A minibinder and its variants against a LytTR-type domain

A phenylalanine on a β-strand, among isoleucines and valines, was the most distinctive residue of the site considered here. The target was an HTH LytTR-type domain-containing protein from Eubacteriales, possibly a single domain of it, and the binder was a 79-residue minibinder. Every structure and every effect on binding described here was predicted by computation, and none was measured.

Target sequence: MNDFEKQLDDGTFLRCHQSFIVNMERVTGAENDSFHIGEHVIPISRSYNRNAHEKYDEYLRLQQEYDEEEED

Starting binder sequence: SFKIRRGRKLSAAEAGDILDFAVRVLDRIERGEPVSEREIDEMIEDFEILVEQYEDMDFFDKPRWKKAKRVVRELKAAQ

Each variant was made from the current lead, meaning the best design up to that point, and compared with it. The starting design, which could not be placed on the target with confidence, was the first lead.

The change p.Phe60Met was predicted to make the binder bind worse. It replaced an aromatic ring in a binder loop with a flexible side chain that was still hydrophobic. Neither design had a reliable placement on the target, so the loss could not be traced to a contact, and Phe60 stayed.

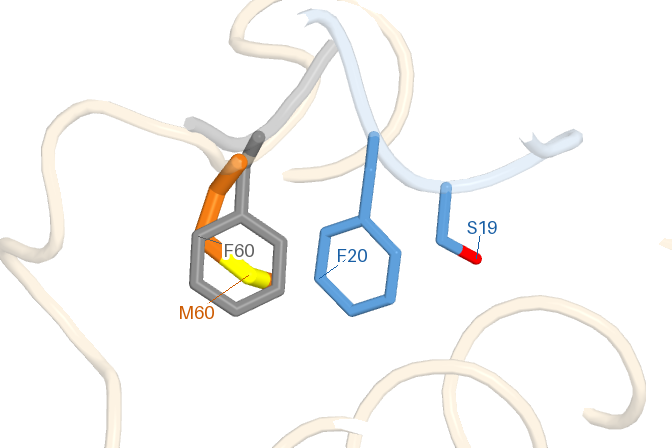
The p.Phe60Met change, with the old side chain in gray, the new one in orange, and target Ser19 and Phe20 in blue. The close-ups each come from a single predicted structure, whose polar contacts are dashed; the discussion ignores those that don't recur across predictions.

When p.Lys62Asp was modeled, it appeared to impair binding. This change reversed a charge in the binder's fourth helix and shortened the side chain. The complex was uncertain both before and after, leaving no contacts to explain the result, and the lysine was retained.

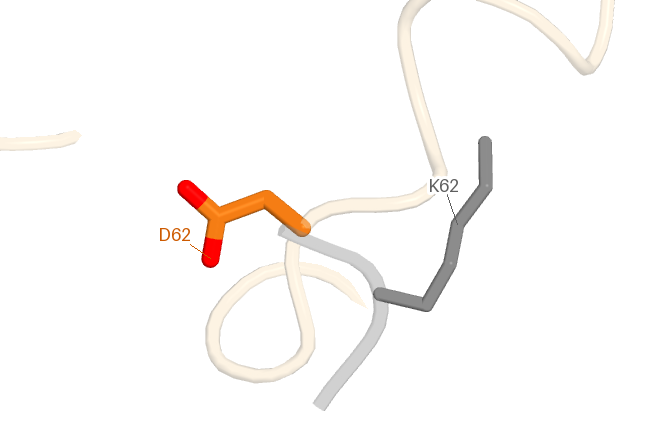
The p.Lys62Asp change, with the old binder laid onto the new pose and no target residue near enough to draw.

After p.Phe60Tyr, the binder was expected to hold the target more loosely than the current lead did. Tyrosine preserved the ring in the loop and added only a hydroxyl group, but no dependable pose emerged. With methionine also disfavored, the position seemed to prefer a side chain that was both aromatic and nonpolar, and it remained phenylalanine.

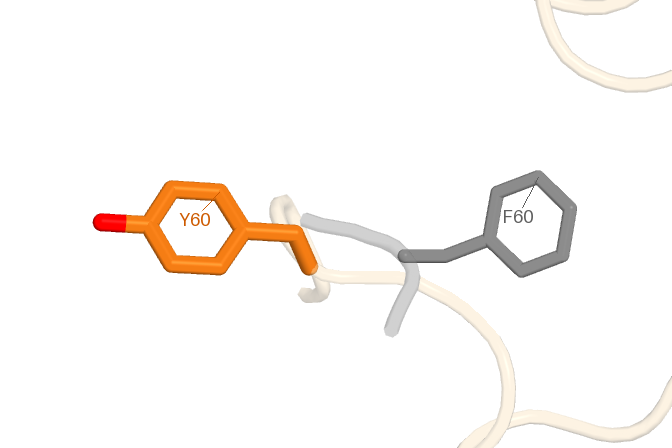
The p.Phe60Tyr change, with the old binder superimposed on the new pose and no target residue within drawing range.

The computed verdict on p.Phe59Leu was a probable loss in affinity. Leucine offered a smaller, branched hydrophobic surface at the neighboring loop position. The size or flatness of the ring may have mattered, although neither model was certain enough to show how. The change was dropped.

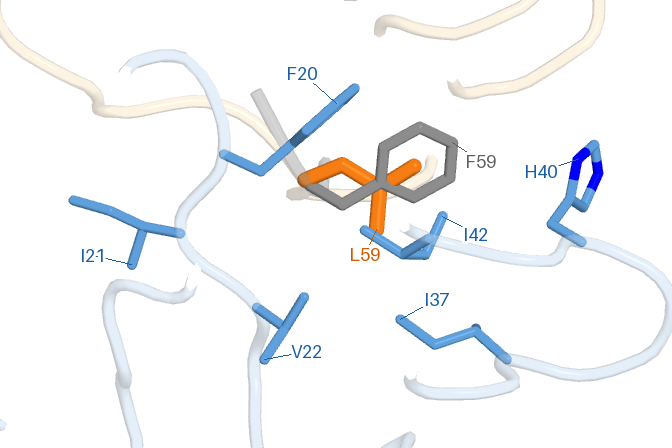
The p.Phe59Leu change among target Phe20, Ile21, Val22, Ile37, His40 and Ile42.

With p.Tyr54His, predicted binding became worse. A smaller, more polar ring took the place of tyrosine in the binder's third helix. How the two proteins met was still unresolved, so the cause was unclear, and the starting design remained the lead.

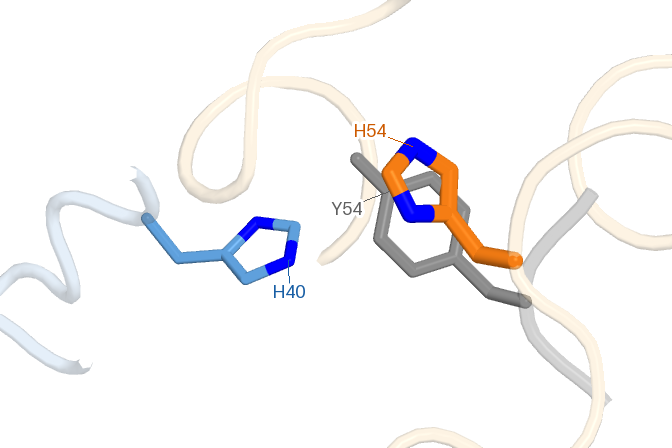
The p.Tyr54His change beside target His40.

Modeling of p.Asp61Phe suggested that it impaired binding. A short, acidic residue in the binder loop became large and nonpolar. Neither design docked convincingly, so the result showed only that extra hydrophobic surface was no help at this position. Asp61 was kept.

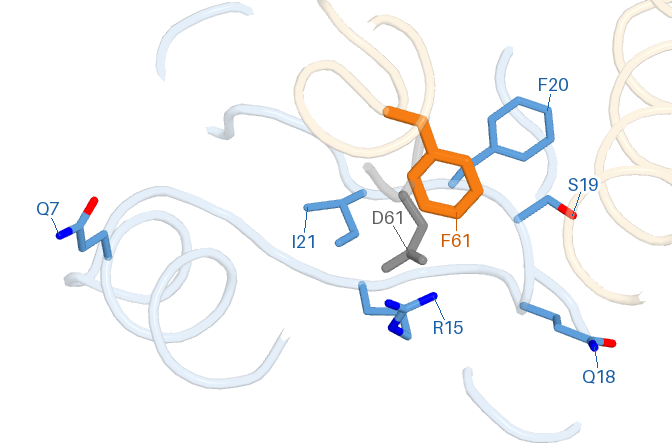
The p.Asp61Phe change with target Gln7, Arg15, Gln18, Ser19, Phe20 and Ile21.

Following p.Pro63Arg, the binder was predicted to hold the target far more tightly than the current lead did. The complex could now be modeled with confidence, yet the new arginine, in the fourth helix, made no consistent contact with the target. The benefit may therefore have been indirect. Proline restricts the backbone and lacks an amide hydrogen, and replacing it could have let the start of this helix and the preceding loop settle against the target. This variant became the lead.

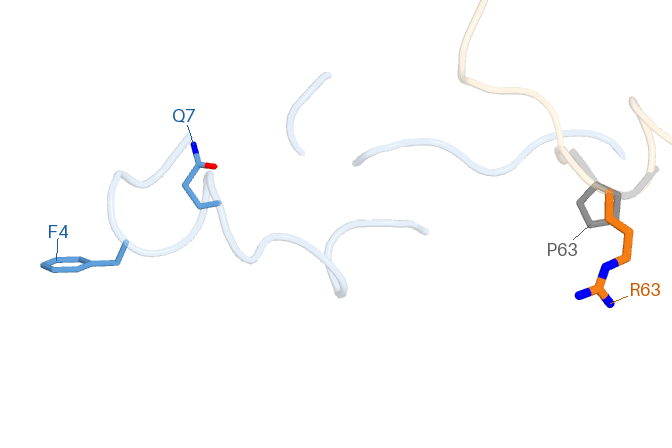
The p.Pro63Arg change near target Phe4 and Gln7.

For p.Asp58Thr, the calculation pointed to a large loss in affinity. In the lead, this loop aspartate only grazed target Ile21 and Arg26, but with threonine the binder no longer had a reliable placement. Such light contact did not explain so large an effect. The aspartate may have helped shape the loop, or its charge may have attracted the target arginine from a distance. It was retained.

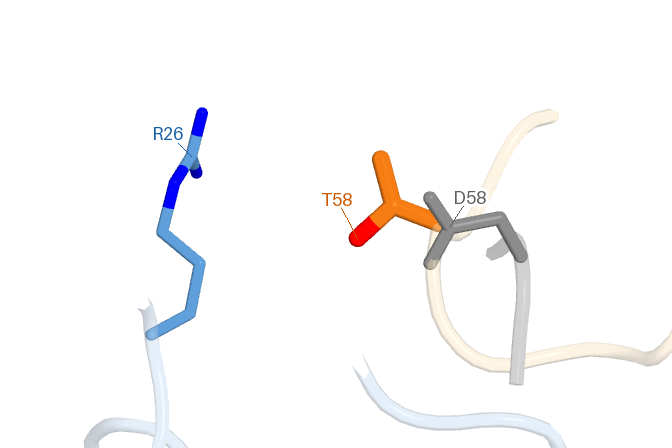
The p.Asp58Thr change beside target Arg26.

The change p.Gly16Asp made the binder far worse in predicted binding. Gly16, in the second helix, had formed a backbone hydrogen bond to target Ser19, whereas the variant could not be positioned with any certainty. Glycine lets a helix approach another surface very closely, and an aspartate probably added bulk and charge where there was little room. The glycine stayed.

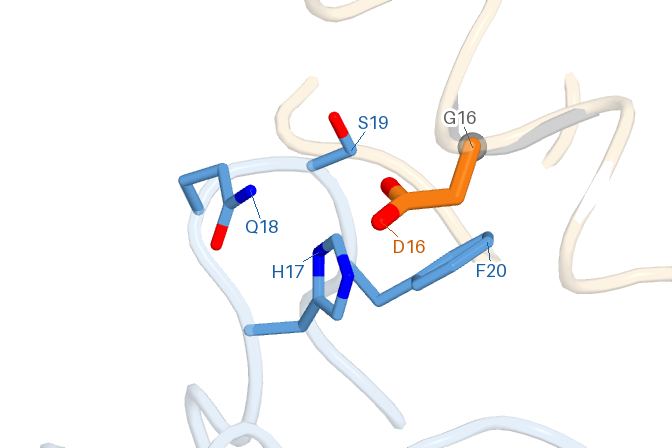
The p.Gly16Asp variant laid onto the earlier design's pose, with target His17, Gln18, Ser19 and Phe20.

In the model, p.Asp61Glu appeared to impair binding severely. Binder Asp61 had formed a salt bridge with target Arg15, shared a backbone-to-backbone hydrogen bond with target Ser19, and rested against target Ile21. With glutamate, the arrangement of the complex became uncertain. The charge was the same, so the likely difficulty was the extra methylene group, which may have prevented the salt bridge and the backbone bond from forming together. The lead was unchanged.

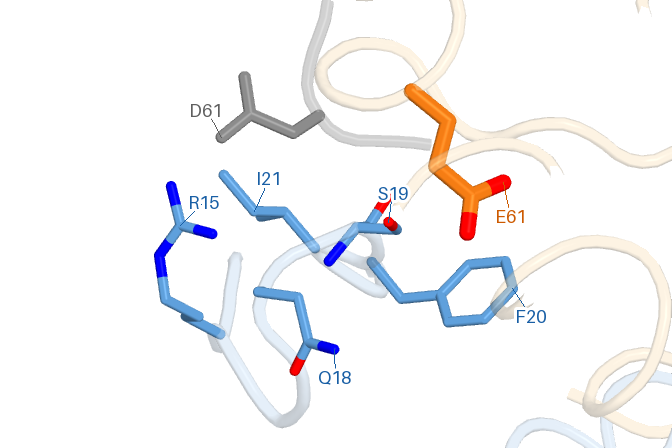
The p.Asp61Glu variant laid onto the earlier design's pose, with target Arg15, Gln18, Ser19, Phe20 and Ile21.

After p.Ala12Met, the binder's computed hold on the target was far tighter than that of the current lead. The alanine, in the second helix, had only brushed target Phe20, Val41 and Ile42. Methionine packed against these residues and reached target His40 as well. Its long, flexible, nonpolar side chain probably covered a hydrophobic surface that a methyl group could scarcely reach. Binder Ala13 lost its contact with target Pro43, and binder Met57 its contact with target His40, but the new packing apparently outweighed these losses. Met12 was carried forward with Arg63.

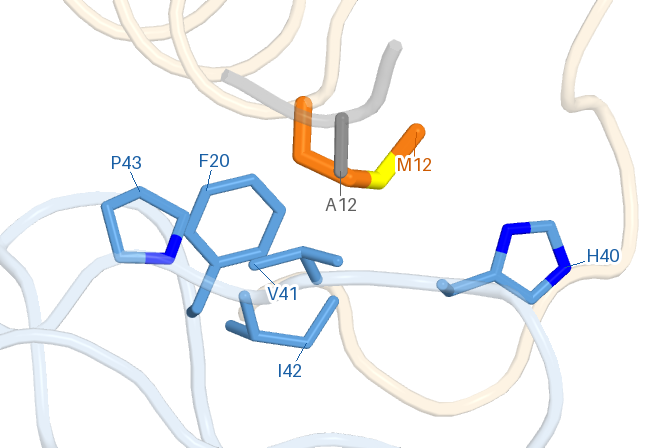
The p.Ala12Met change among target Phe20, His40, Val41, Ile42 and Pro43.

The prediction for p.Leu26Ala was a probable gain in affinity. Neither leucine nor alanine at this position, farther along the second helix, engaged the target consistently, so direct contact did not account for the gain. Elsewhere, binder Lys62 came to lie against target Asp3, a pairing of opposite charges. The smaller side chain may have allowed a subtle adjustment among the binder's helices. Ala26 joined Met12 and Arg63 in the lead.

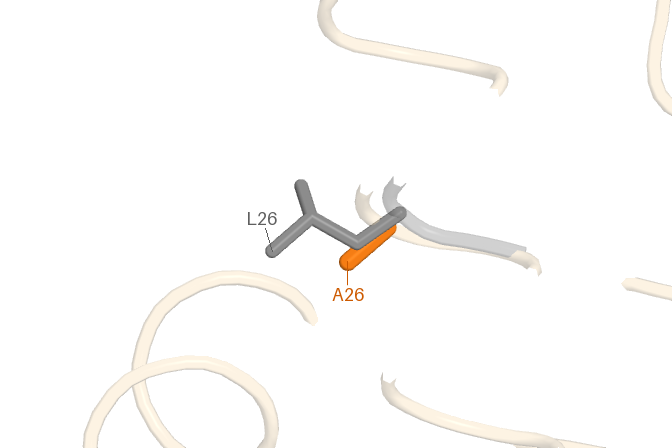
The p.Leu26Ala change, with no target residue close enough to be shown.

Introducing p.Asp58Ser worsened predicted binding. The loop aspartate had lightly touched target Gln7, Ile21 and Arg26, and serine kept the glancing contacts with Gln7 and Ile21 but not the one with Arg26. Serine and threonine both removed the negative charge and both fared worse, consistent with a role for the carboxylate. The heavier penalty for threonine might have reflected its branching, although the two were tested in different leads. Asp58 remained.

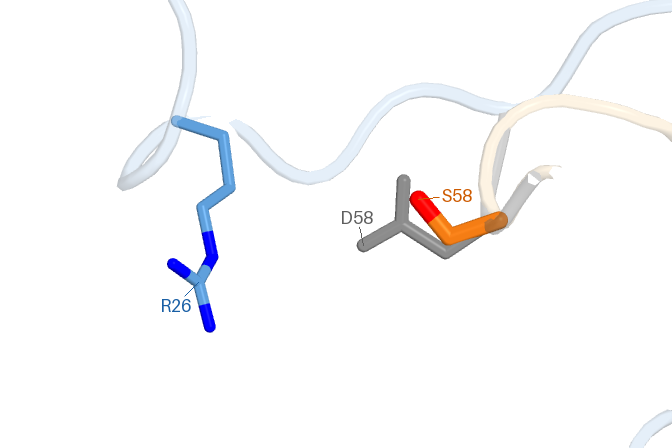
The p.Asp58Ser change beside target Arg26.

As modeled, p.Asp61His appeared to weaken binding greatly. Histidine preserved the backbone hydrogen bond to target Ser19 and lay against target Arg15, Ser19 and Ile21, but the salt bridge to Arg15 was gone. Binder Lys62 also parted from target Asp3, while binder Met12 regained a contact with target His40 that had lapsed in the lead. Taken with the phenylalanine and glutamate variants, this suggested that the position needed both a negative charge and a short reach. The change was not kept.

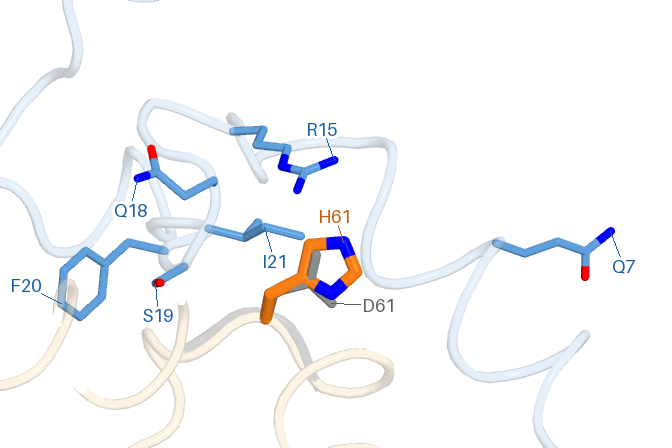
The p.Asp61His change with target Gln7, Arg15, Gln18, Ser19, Phe20 and Ile21.

With p.Leu19Pro in place, the binder was expected to hold the target far more loosely than the current lead did. Leu19, in the second helix, had rested on target Ser19, whereas proline made no lasting contact. The binder shifted on the target, separating its Lys62 from target Asp3 and its Arg63 from target Phe4. Proline within a helix interrupts backbone hydrogen bonding, and the resulting distortion probably spread across the interface. The leucine was retained.

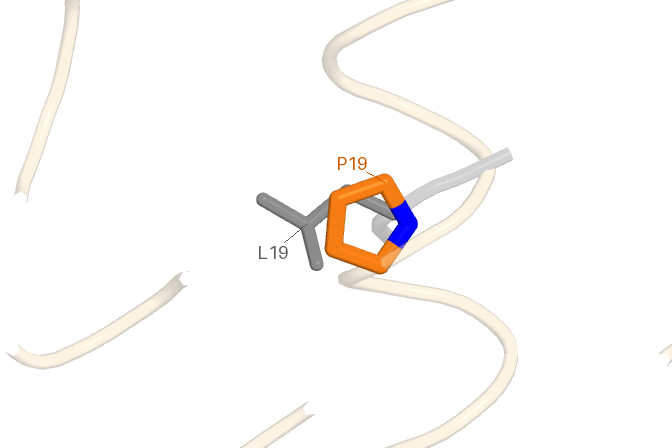
The p.Leu19Pro change, with the old binder laid onto the new pose and no target residue near enough to draw.

The computed reading of p.Arg63Pro, which restored the starting residue, was a probable loss in affinity. In this lead, Arg63 packed against target Phe4, and proline had no steady partner. Binder Phe60 and Lys62 lost their backbone hydrogen bonds to target Gln7, and Lys62 also left target Asp3, although binder Asp61 gained packing against target Ser19. These effects on neighboring residues supported the inference that proline disturbed the backbone where the loop entered the fourth helix. Arg63 stayed.

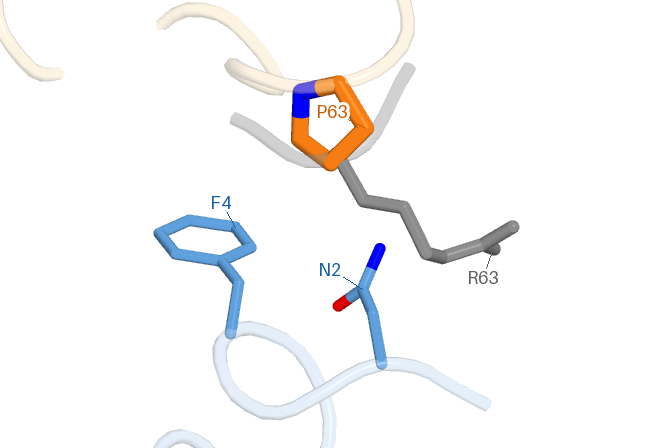
The p.Arg63Pro change near target Asn2 and Phe4.

The best design of the series was p.Ala12Met/p.Leu26Ala/p.Pro63Arg. It was predicted to bind far better than the starting design, and its interface was modeled with confidence.

Final binder sequence: SFKIRRGRKLSMAEAGDILDFAVRVADRIERGEPVSEREIDEMIEDFEILVEQYEDMDFFDKRRWKKAKRVVRELKAAQ

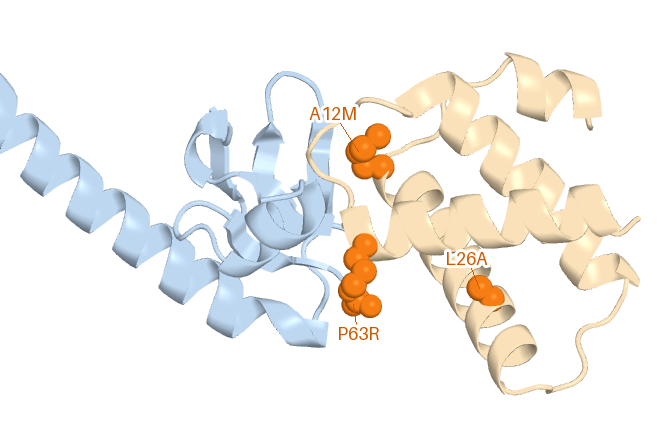
The whole final complex, with the target in pale blue, the binder in pale orange, and the side chains that differ from the start as orange spheres.

The predictions favored a binder that met this target with its second helix and with the loop leading into its fourth. On the second helix, they favored a long, nonpolar side chain at position 12, where methionine covered target Phe20, Val41 and Ile42. Glycine at 16 and leucine at 19 suited the close approach to target Ser19, while binder Asp20, which was never varied, lay against target Gln18. Away from the interface, alanine was preferred to leucine at 26, for reasons that remained uncertain.

In the loop, the predictions favored aspartate at 58, phenylalanine at 59 and 60, and aspartate at 61. In the final model, Phe59 packed against target Phe20, Ile37, His40 and Ile42 and paired its backbone with that of target Ile21, while Phe60 also leaned on target Phe20. This largely nonpolar setting offered a plausible reason for preferring both rings. Asp61 supplied a short, acidic partner for target Arg15. In the fourth helix, lysine at 62 met target Asp3, Phe4 and Gln7, arginine at 63 met target Phe4, and the unvaried Arg64 formed a hydrogen bond to the backbone of target Gln18.

The predictions argued against proline at binder positions 19 and 63, an acidic side chain at 16 or 62, histidine in place of Tyr54, and removal of the charge at 58 or 61. They also disfavored close substitutes in the loop, namely leucine at 59, methionine or tyrosine at 60, and glutamate at 61, where the target appeared to require a match in shape and length as well as in chemistry.